The surface this binder covers on acyl-coenzyme A thioesterase PaaI, from Gammaproteobacteria, takes in a helical stretch near the start of the chain and the exposed face of the neighboring strands. The binder, a 68-residue minibinder, lays two helices across it. All structures and binding outcomes here are computed from models of the two proteins together, and none is measured.

Target sequence: MSTNAWDNARLMYARDNCAKQMGIEVIEMGDGFAMLTMTITDAMLNGHQTCHGGQLFTLADTAFAYACNSQGLAAVASGCSIEFLRPGKAGDRLKAVARVRQQGRQTGVYDIEIINQDEKTLALFRGRAHRIGTTLSGEKL

Starting binder sequence: DVALEAARRAFRDFSAAAHDTRDELRRQGASEDELYEVNRMLAPTHFVLRVLVEELEEEDARRTGRAQ

Modelled complex:
Amino acid sequence: MSTNAWDNARLMYARDNCAKQMGIEVIEMGDGFAMLTMTITDAMLNGHQTCHGGQLFTLADTAFAYACNSQGLAAVASGCSIEFLRPGKAGDRLKAVARVRQQGRQTGVYDIEIINQDEKTLALFRGRAHRIGTTLSGEKL
Amino acid sequence: DVALEAARRAFRDFSAAAHDTRDELRRQGASEDELYEVNRMLAPTHFVLRVLVEELEEEDARRTGRAQ
């Protein structure tokens, strides 16, 4: 099976309308690793003029998805948690860094950190992924 | 630590320049596929700078007794 993580990310990004709409971009890929970026826009702000927590969640969840699918084995989220540590502001240039912590045959645990342009952490996310028994292209394993 | 701060600055500056370049290309009408390929071409440099920062951070932690 091809394990070029960029090839796998390309397959996912081609159909990832949510990431495209939010301006999320993939800037680094590796086995069990992904780094994505997003700039906070005015449309993402809540009534307190800070980035809506759901937008940060979606960024982290997207980075999680690219990391856990990076080796070409299709995986879905089975559980996650997020801690919001610092508000995001319009114009902030965010990086989401996703790293595998443990990968079994079917279940993996990944940590995702969202940091801004000043290297301050906005959120910490932990996700559990379940491999569903196919490749990203849908071939049965 | 002078080396660590220089590496962090280099990583931040590269990331910011890459972001600005993508924004300019988008304003000029670049497709999402073209922007993706730019990111793929820049990824080795992101990787090298990130690893350098991480290695210097680990070395700094050893020198200060704050190893993780």

Each mutant is built on, and compared with, the best design so far, called the working design. Mutations are always in the binder.

True or false: changing Arg22 to Asn would improve predicted binding. False; the mutant is predicted to do far worse. Arg22, in the first helix, forms a salt bridge with the target's Glu25, whereas the mutant finds no reliable binding arrangement. Short, neutral Asn probably lacks both the reach and the charge for this pairing.

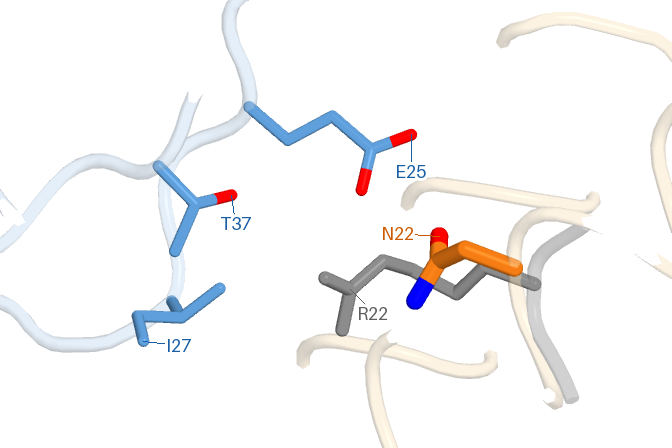
Arg22 to Asn, overlaid on the earlier pose near target Glu25, Ile27 and Thr37, with the old side chain gray, the new one orange and target residues blue. In every panel, a dashed line is a polar contact in that particular model; the text follows the consensus of the predictions, so the two can differ.

If the working design acquires Phe47 to Tyr, which way does predicted binding move? Upward, and the mutation is kept. Phe47, in the second helix, rests against the target's Glu28. Tyr preserves that contact and also reaches the target's Met1, so the added hydroxyl may usefully extend the ring at a polar spot.

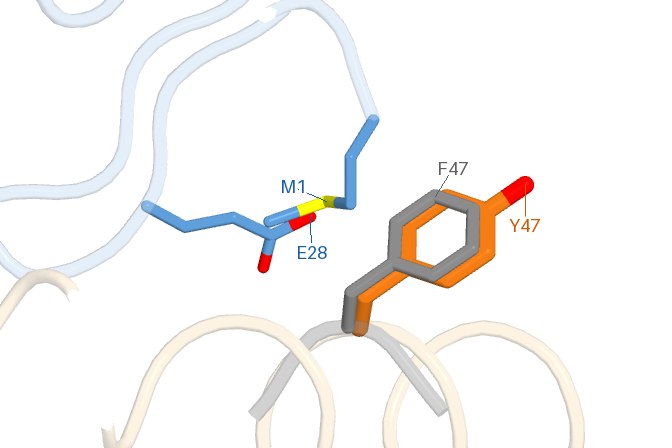
Phe47 to Tyr, with target Met1 and Glu28.

Does combining Ala43 to Val with Arg50 to Tyr cost anything? Yes, predicted binding falls sharply. In the second helix, Ala43 touches the target's Trp6, while Arg50 pairs with its Glu28 and lies across its Phe33 and Met35. The mutant has no dependable modeled placement. Crowding by Val or loss of the Arg charge could each be responsible.

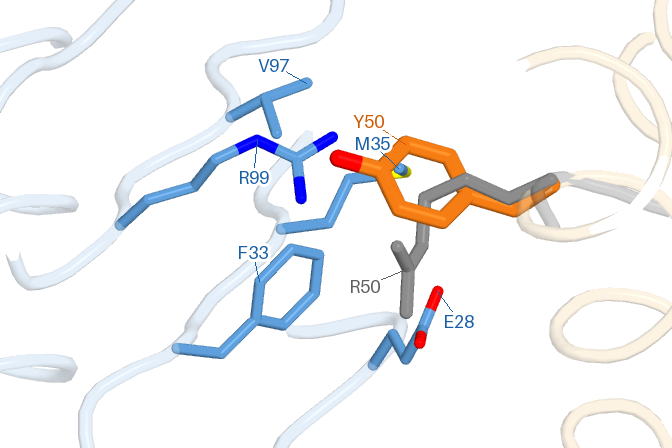
Arg50 to Tyr, overlaid on the earlier pose near target Glu28, Phe33, Met35 and Arg99.

Following Glu54 to Asp, how does the mutant compare with the working design? It is predicted to bind worse. Both acids form a salt bridge from the second helix to the target's Arg99, but the binder's Tyr36 and Arg50 lose some of their contacts. The shorter Asp may hold the bridge only by shifting the helix.

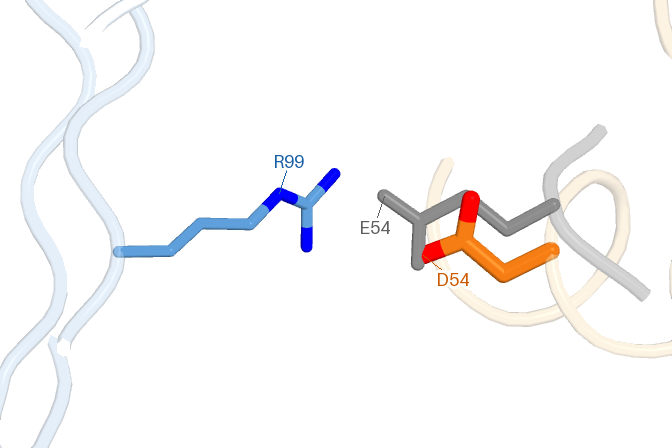
Glu54 to Asp, with target Arg99.

True or false: the Arg40 to Leu mutant would outperform the working design. False; its predicted binding is much poorer. Arg40, in the second helix, lies against the target's Trp6, and with Leu the model settles on no convincing complex. An indole ring can favor a long, positively charged neighbor, which may be why hydrophobicity alone is no substitute.

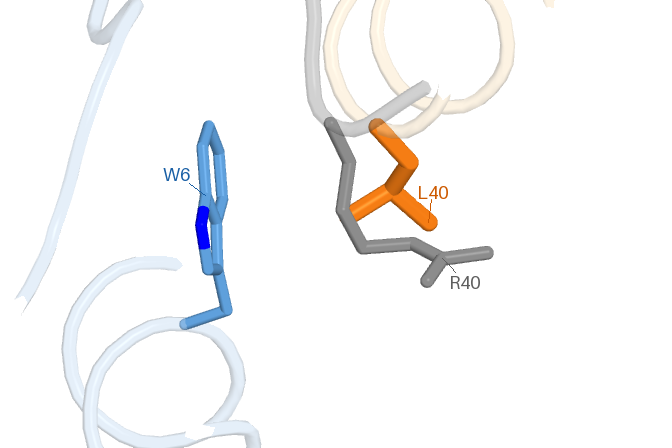
Arg40 to Leu, overlaid on the earlier pose near target Trp6.

Suppose the working design takes on Ala43 to Lys. Where does predicted binding go? Steeply downward. The methyl group of Ala43 sits against the target's Trp6, while the Lys mutant cannot be placed with confidence. The helix probably passes too close to the target here to admit a long, charged side chain.

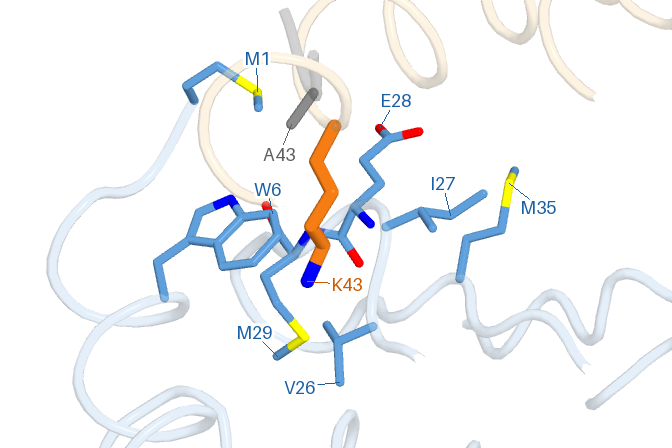
Ala43 to Lys, overlaid on the earlier pose near target Trp6, Val26, Ile27 and Glu28.

Does Tyr36 to Phe carry a cost? No, predicted binding improves, and this becomes the working design. Tyr36, in the second helix, nestles among the target's Trp6, Arg10, Tyr13 and Val26, hydrogen bonding to the backbone of Trp6 and Arg10. Phe gives up those bonds but keeps the packing and adds the target's Ala9. The binder's Arg40 and His46 also gain hydrogen bonds, to target Asn4 and Glu28 respectively. Without the hydroxyl, the ring may seat better in this largely nonpolar pocket.

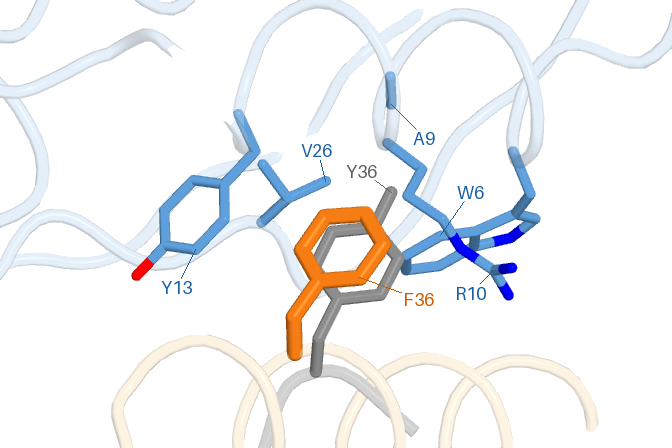
Tyr36 to Phe, with target Trp6, Ala9, Arg10, Tyr13 and Val26.

After Asp33 to Glu, how does binding compare? It is predicted to be about the same, so Asp stays. Asp33, early in the second helix, forms a salt bridge with the target's Lys20, whereas Glu finds no lasting partner. Some polar contacts of the binder's Arg40 and His46 also disappear. Such exposed pairings may add little, since water competes for them.

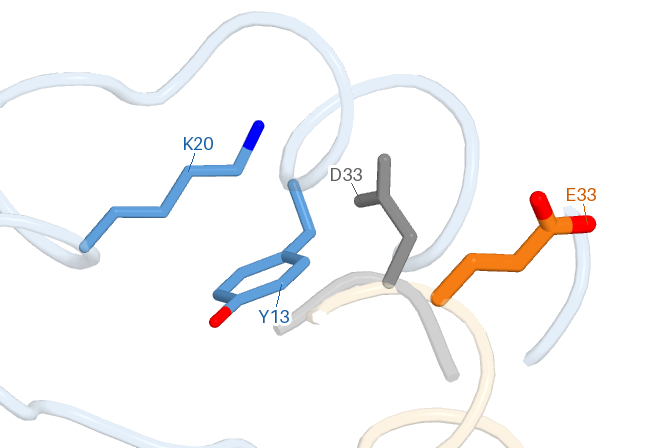
Asp33 to Glu, with target Tyr13 and Lys20.

True or false: Phe11 to Ala together with Tyr47 to His would beat the working design. False; the two are predicted to tie, and neither mutation is kept. Phe11, in the first helix, only grazes the target's Lys95, so Ala has little contact to lose. His47 stays against the target's Glu28 and hydrogen bonds to it, while the binder's His46 loses its own bond to that residue, possibly an even trade.

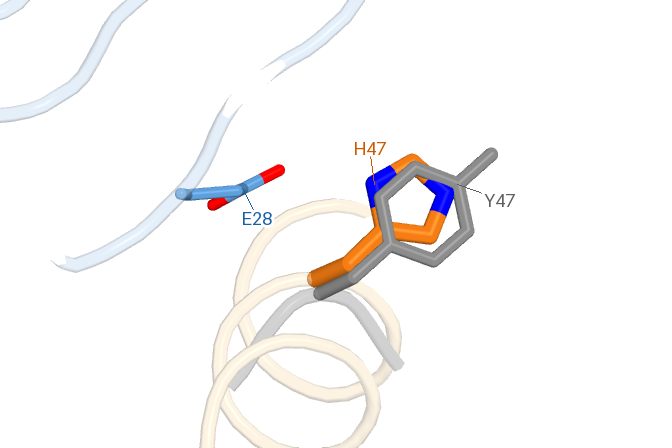
Tyr47 to His, with target Glu28.

Were the working design to acquire His46 to Asp, which direction would predicted binding take? Upward, and Asp is carried forward. His46, in the second helix, touches the target's Ile27 and Met35 and hydrogen bonds to its Glu28. Asp instead sits against Glu28, bringing like charges together, so its own contacts do not explain the gain. The binder's Arg50 regains contact with target Met35, hinting that a smaller residue lets the helix settle.

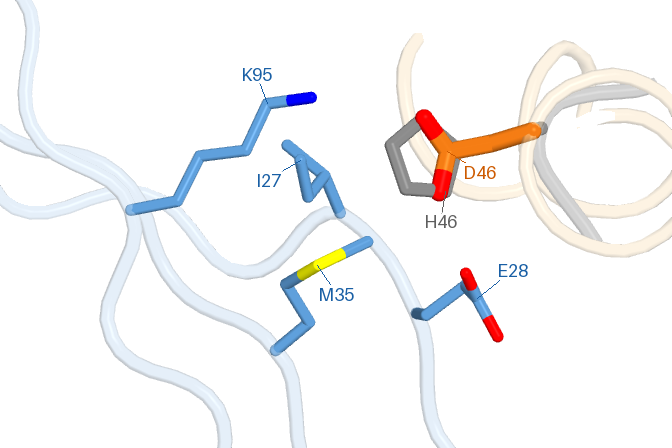
His46 to Asp, with target Ile27, Glu28, Met35 and Lys95.

Is anything lost with Arg40 to Phe? Yes, a great deal of predicted binding. Besides lying on the target's Trp6, Arg40 now hydrogen bonds to its Asn4 and forms a salt bridge with its Asp7. Phe can make neither polar contact, and no trustworthy complex emerges. Taken with the Leu result, this suggests that the site needs charge and reach along with packing.

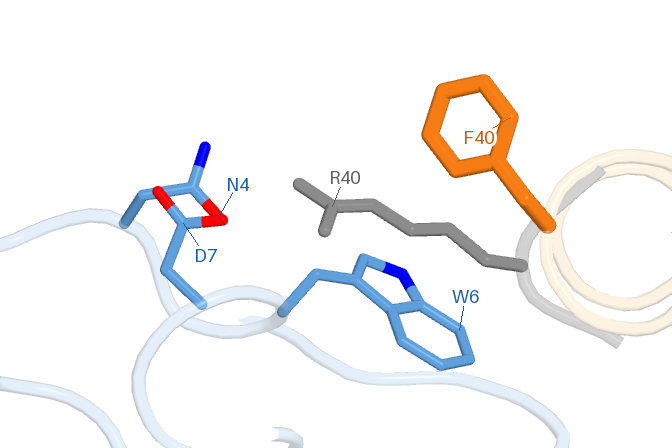
Arg40 to Phe, overlaid on the earlier pose near target Asn4, Trp6 and Asp7.

Following Glu32 to Ile plus Arg50 to Met, how does the binder fare? It is predicted to bind far worse. Near the start of the second helix, Ile32 keeps Glu's contact with the target's Tyr13, adds its Lys20 and removes a negative charge near its Glu25. Met50 still covers the target's Phe33 and Met35 and reaches Val97, but cannot form the salt bridge with Glu28. That missing bridge is a plausible cause, despite a new one between binder Asp46 and target Lys95, though the two mutations cannot be separated here.

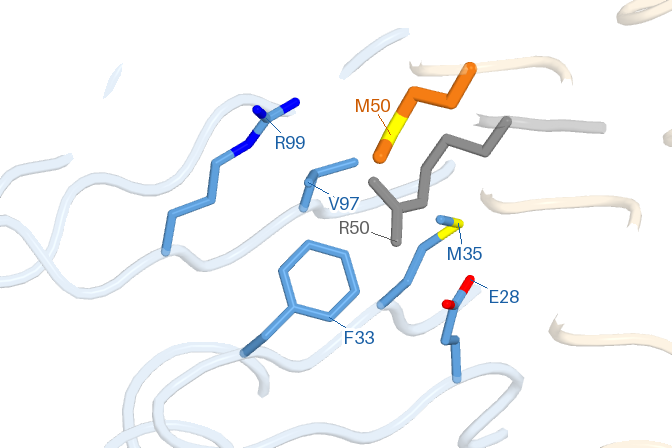
Arg50 to Met, with target Glu28, Phe33, Met35, Val97 and Arg99.

True or false: Asp23 to Glu combined with Asp46 to Asn would outperform the working design. True; predicted binding improves, and both are kept. Position 23, in the first helix, makes no consistent target contact with either acid. At position 46, Asn replaces a likely repulsion from the target's Glu28 with a hydrogen bond to it. This is the more obvious explanation, but a contribution from Glu23 cannot be excluded.

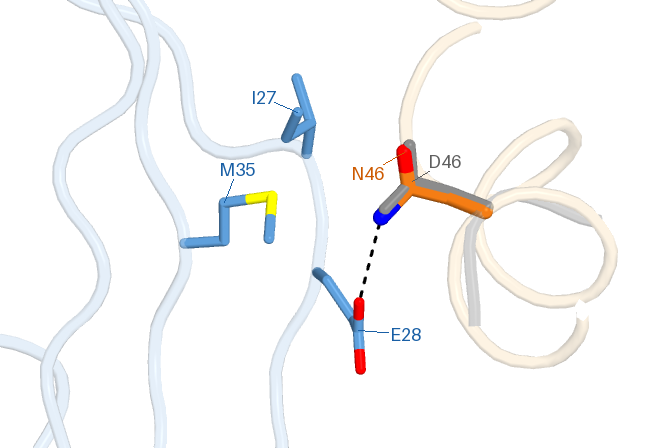
Asp46 to Asn, with target Ile27, Glu28 and Met35.

If the working design acquires Arg50 to Ala, where does predicted binding head? Far downward. Arg50 pairs with the target's Glu28 and covers its Phe33 and Met35, while Ala holds on to none of them. Those contacts apparently outweigh the drawback of a positive charge near the target's Arg99. The loss also makes position 50 a likelier culprit in the double mutants containing Tyr or Met there.

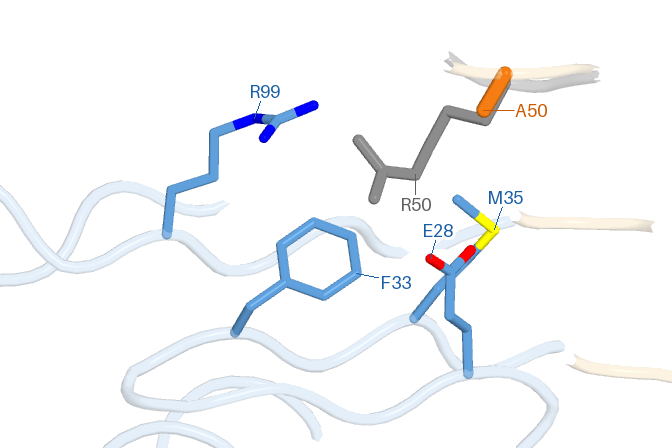
Arg50 to Ala, with target Glu28, Phe33, Met35 and Arg99.

Does Arg22 to Tyr together with Asn46 to Asp cost anything? Yes, predicted binding drops heavily. The mutations remove the partners in the salt bridge to target Glu25 and the hydrogen bond to target Glu28, and the model gives no credible arrangement. Because an earlier working design accommodates Asp46, while Asn at position 22 is also damaging, losing Arg22 is probably the larger problem.

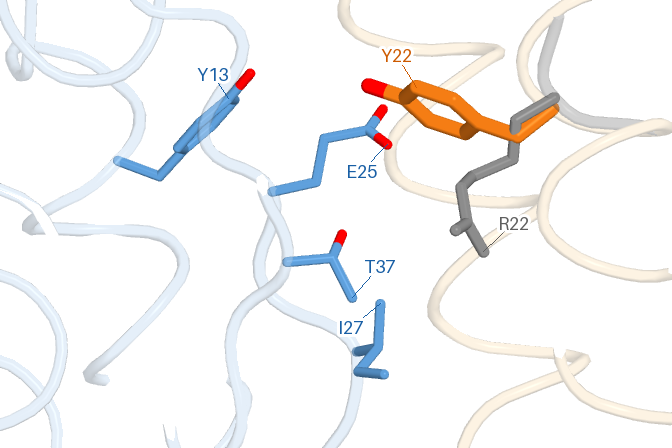
Arg22 to Tyr, overlaid on the earlier pose near target Tyr13, Glu25, Ile27 and Thr37.

With Tyr47 to His alone, how does the mutant compare? It is predicted to bind comparably, so Tyr remains. Both rings rest on the target's Glu28, and the extra hydrogen bond from His brings no clear benefit. Either polar ring seems to suit this position.

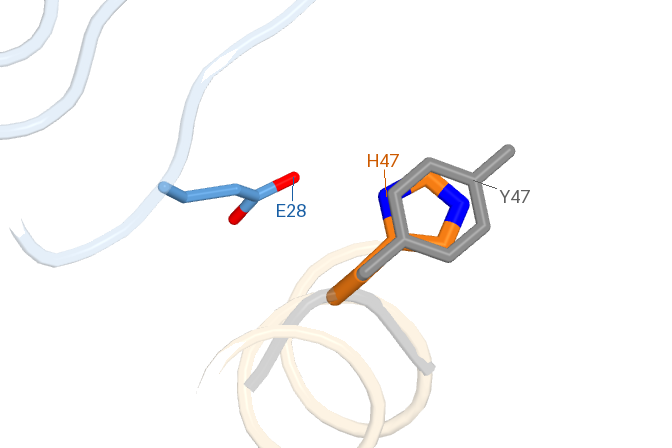
Tyr47 to His, with target Glu28.

True or false: the Glu32 to Phe mutant would outperform the working design. False; the prediction is a tie, and Glu stays. Both side chains lie against the target's Tyr13 and Lys20. Phe removes the like charge near target Glu25, which gains a hydrogen bond from the binder's Asn39, yet no advantage follows. This tolerance of a hydrophobic residue further implicates Met50 in the earlier pairing with Ile32.

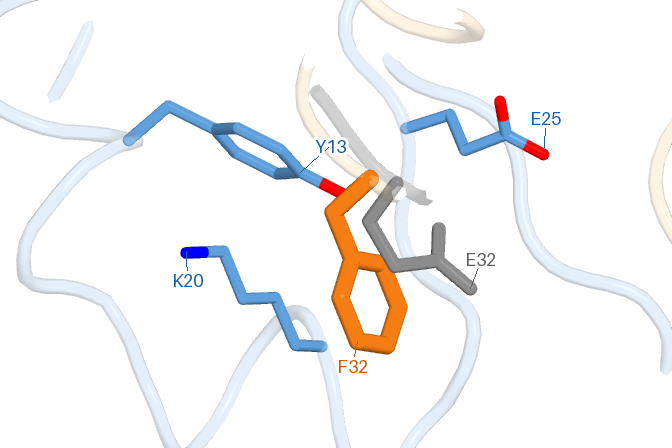
Glu32 to Phe, with target Tyr13, Lys20 and Glu25.

The best design overall carries Asp23 to Glu, Tyr36 to Phe, His46 to Asn and Phe47 to Tyr. It is predicted to bind far better than the starting binder, with a confidently modeled interface.

Final binder sequence: DVALEAARRAFRDFSAAAHDTREELRRQGASEDELFEVNRMLAPTNYVLRVLVEELEEEDARRTGRAQ

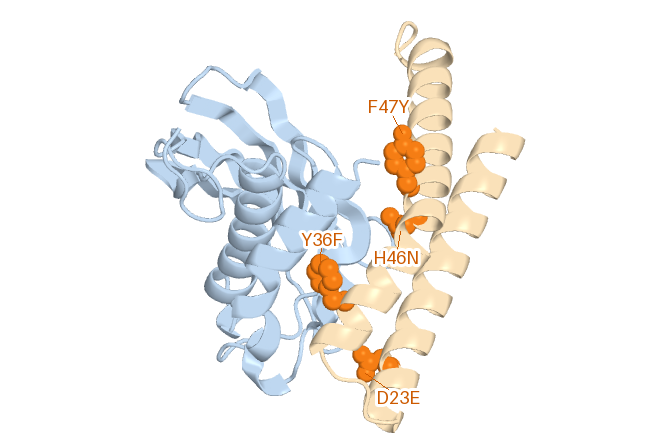
The whole final complex, with the target pale blue, the binder pale orange and side chains that differ from the start as orange spheres.

For this target, the predictions favor arginines at binder positions 22, 40 and 50, facing the target's Glu25, Asp7 and Glu28 respectively. Arg40 also lies on target Trp6, and Arg50 on target Phe33 and Met35. Between them, the pocket formed by the target's Trp6, Ala9, Arg10, Tyr13 and Val26 favors Phe over Tyr at binder position 36, with a small Ala at 43 beside Trp6.

Around the target's Glu28, the models prefer a compact polar residue at binder position 46, with Asn in the best design, and a polar ring such as Tyr or His at 47. Position 54 favors the full length of Glu for pairing with target Arg99, while positions 11, 32 and 33 appear more forgiving. The predictions argue against replacing any of the three arginines with a neutral residue, placing a long side chain at 43, or shortening the acid at 54.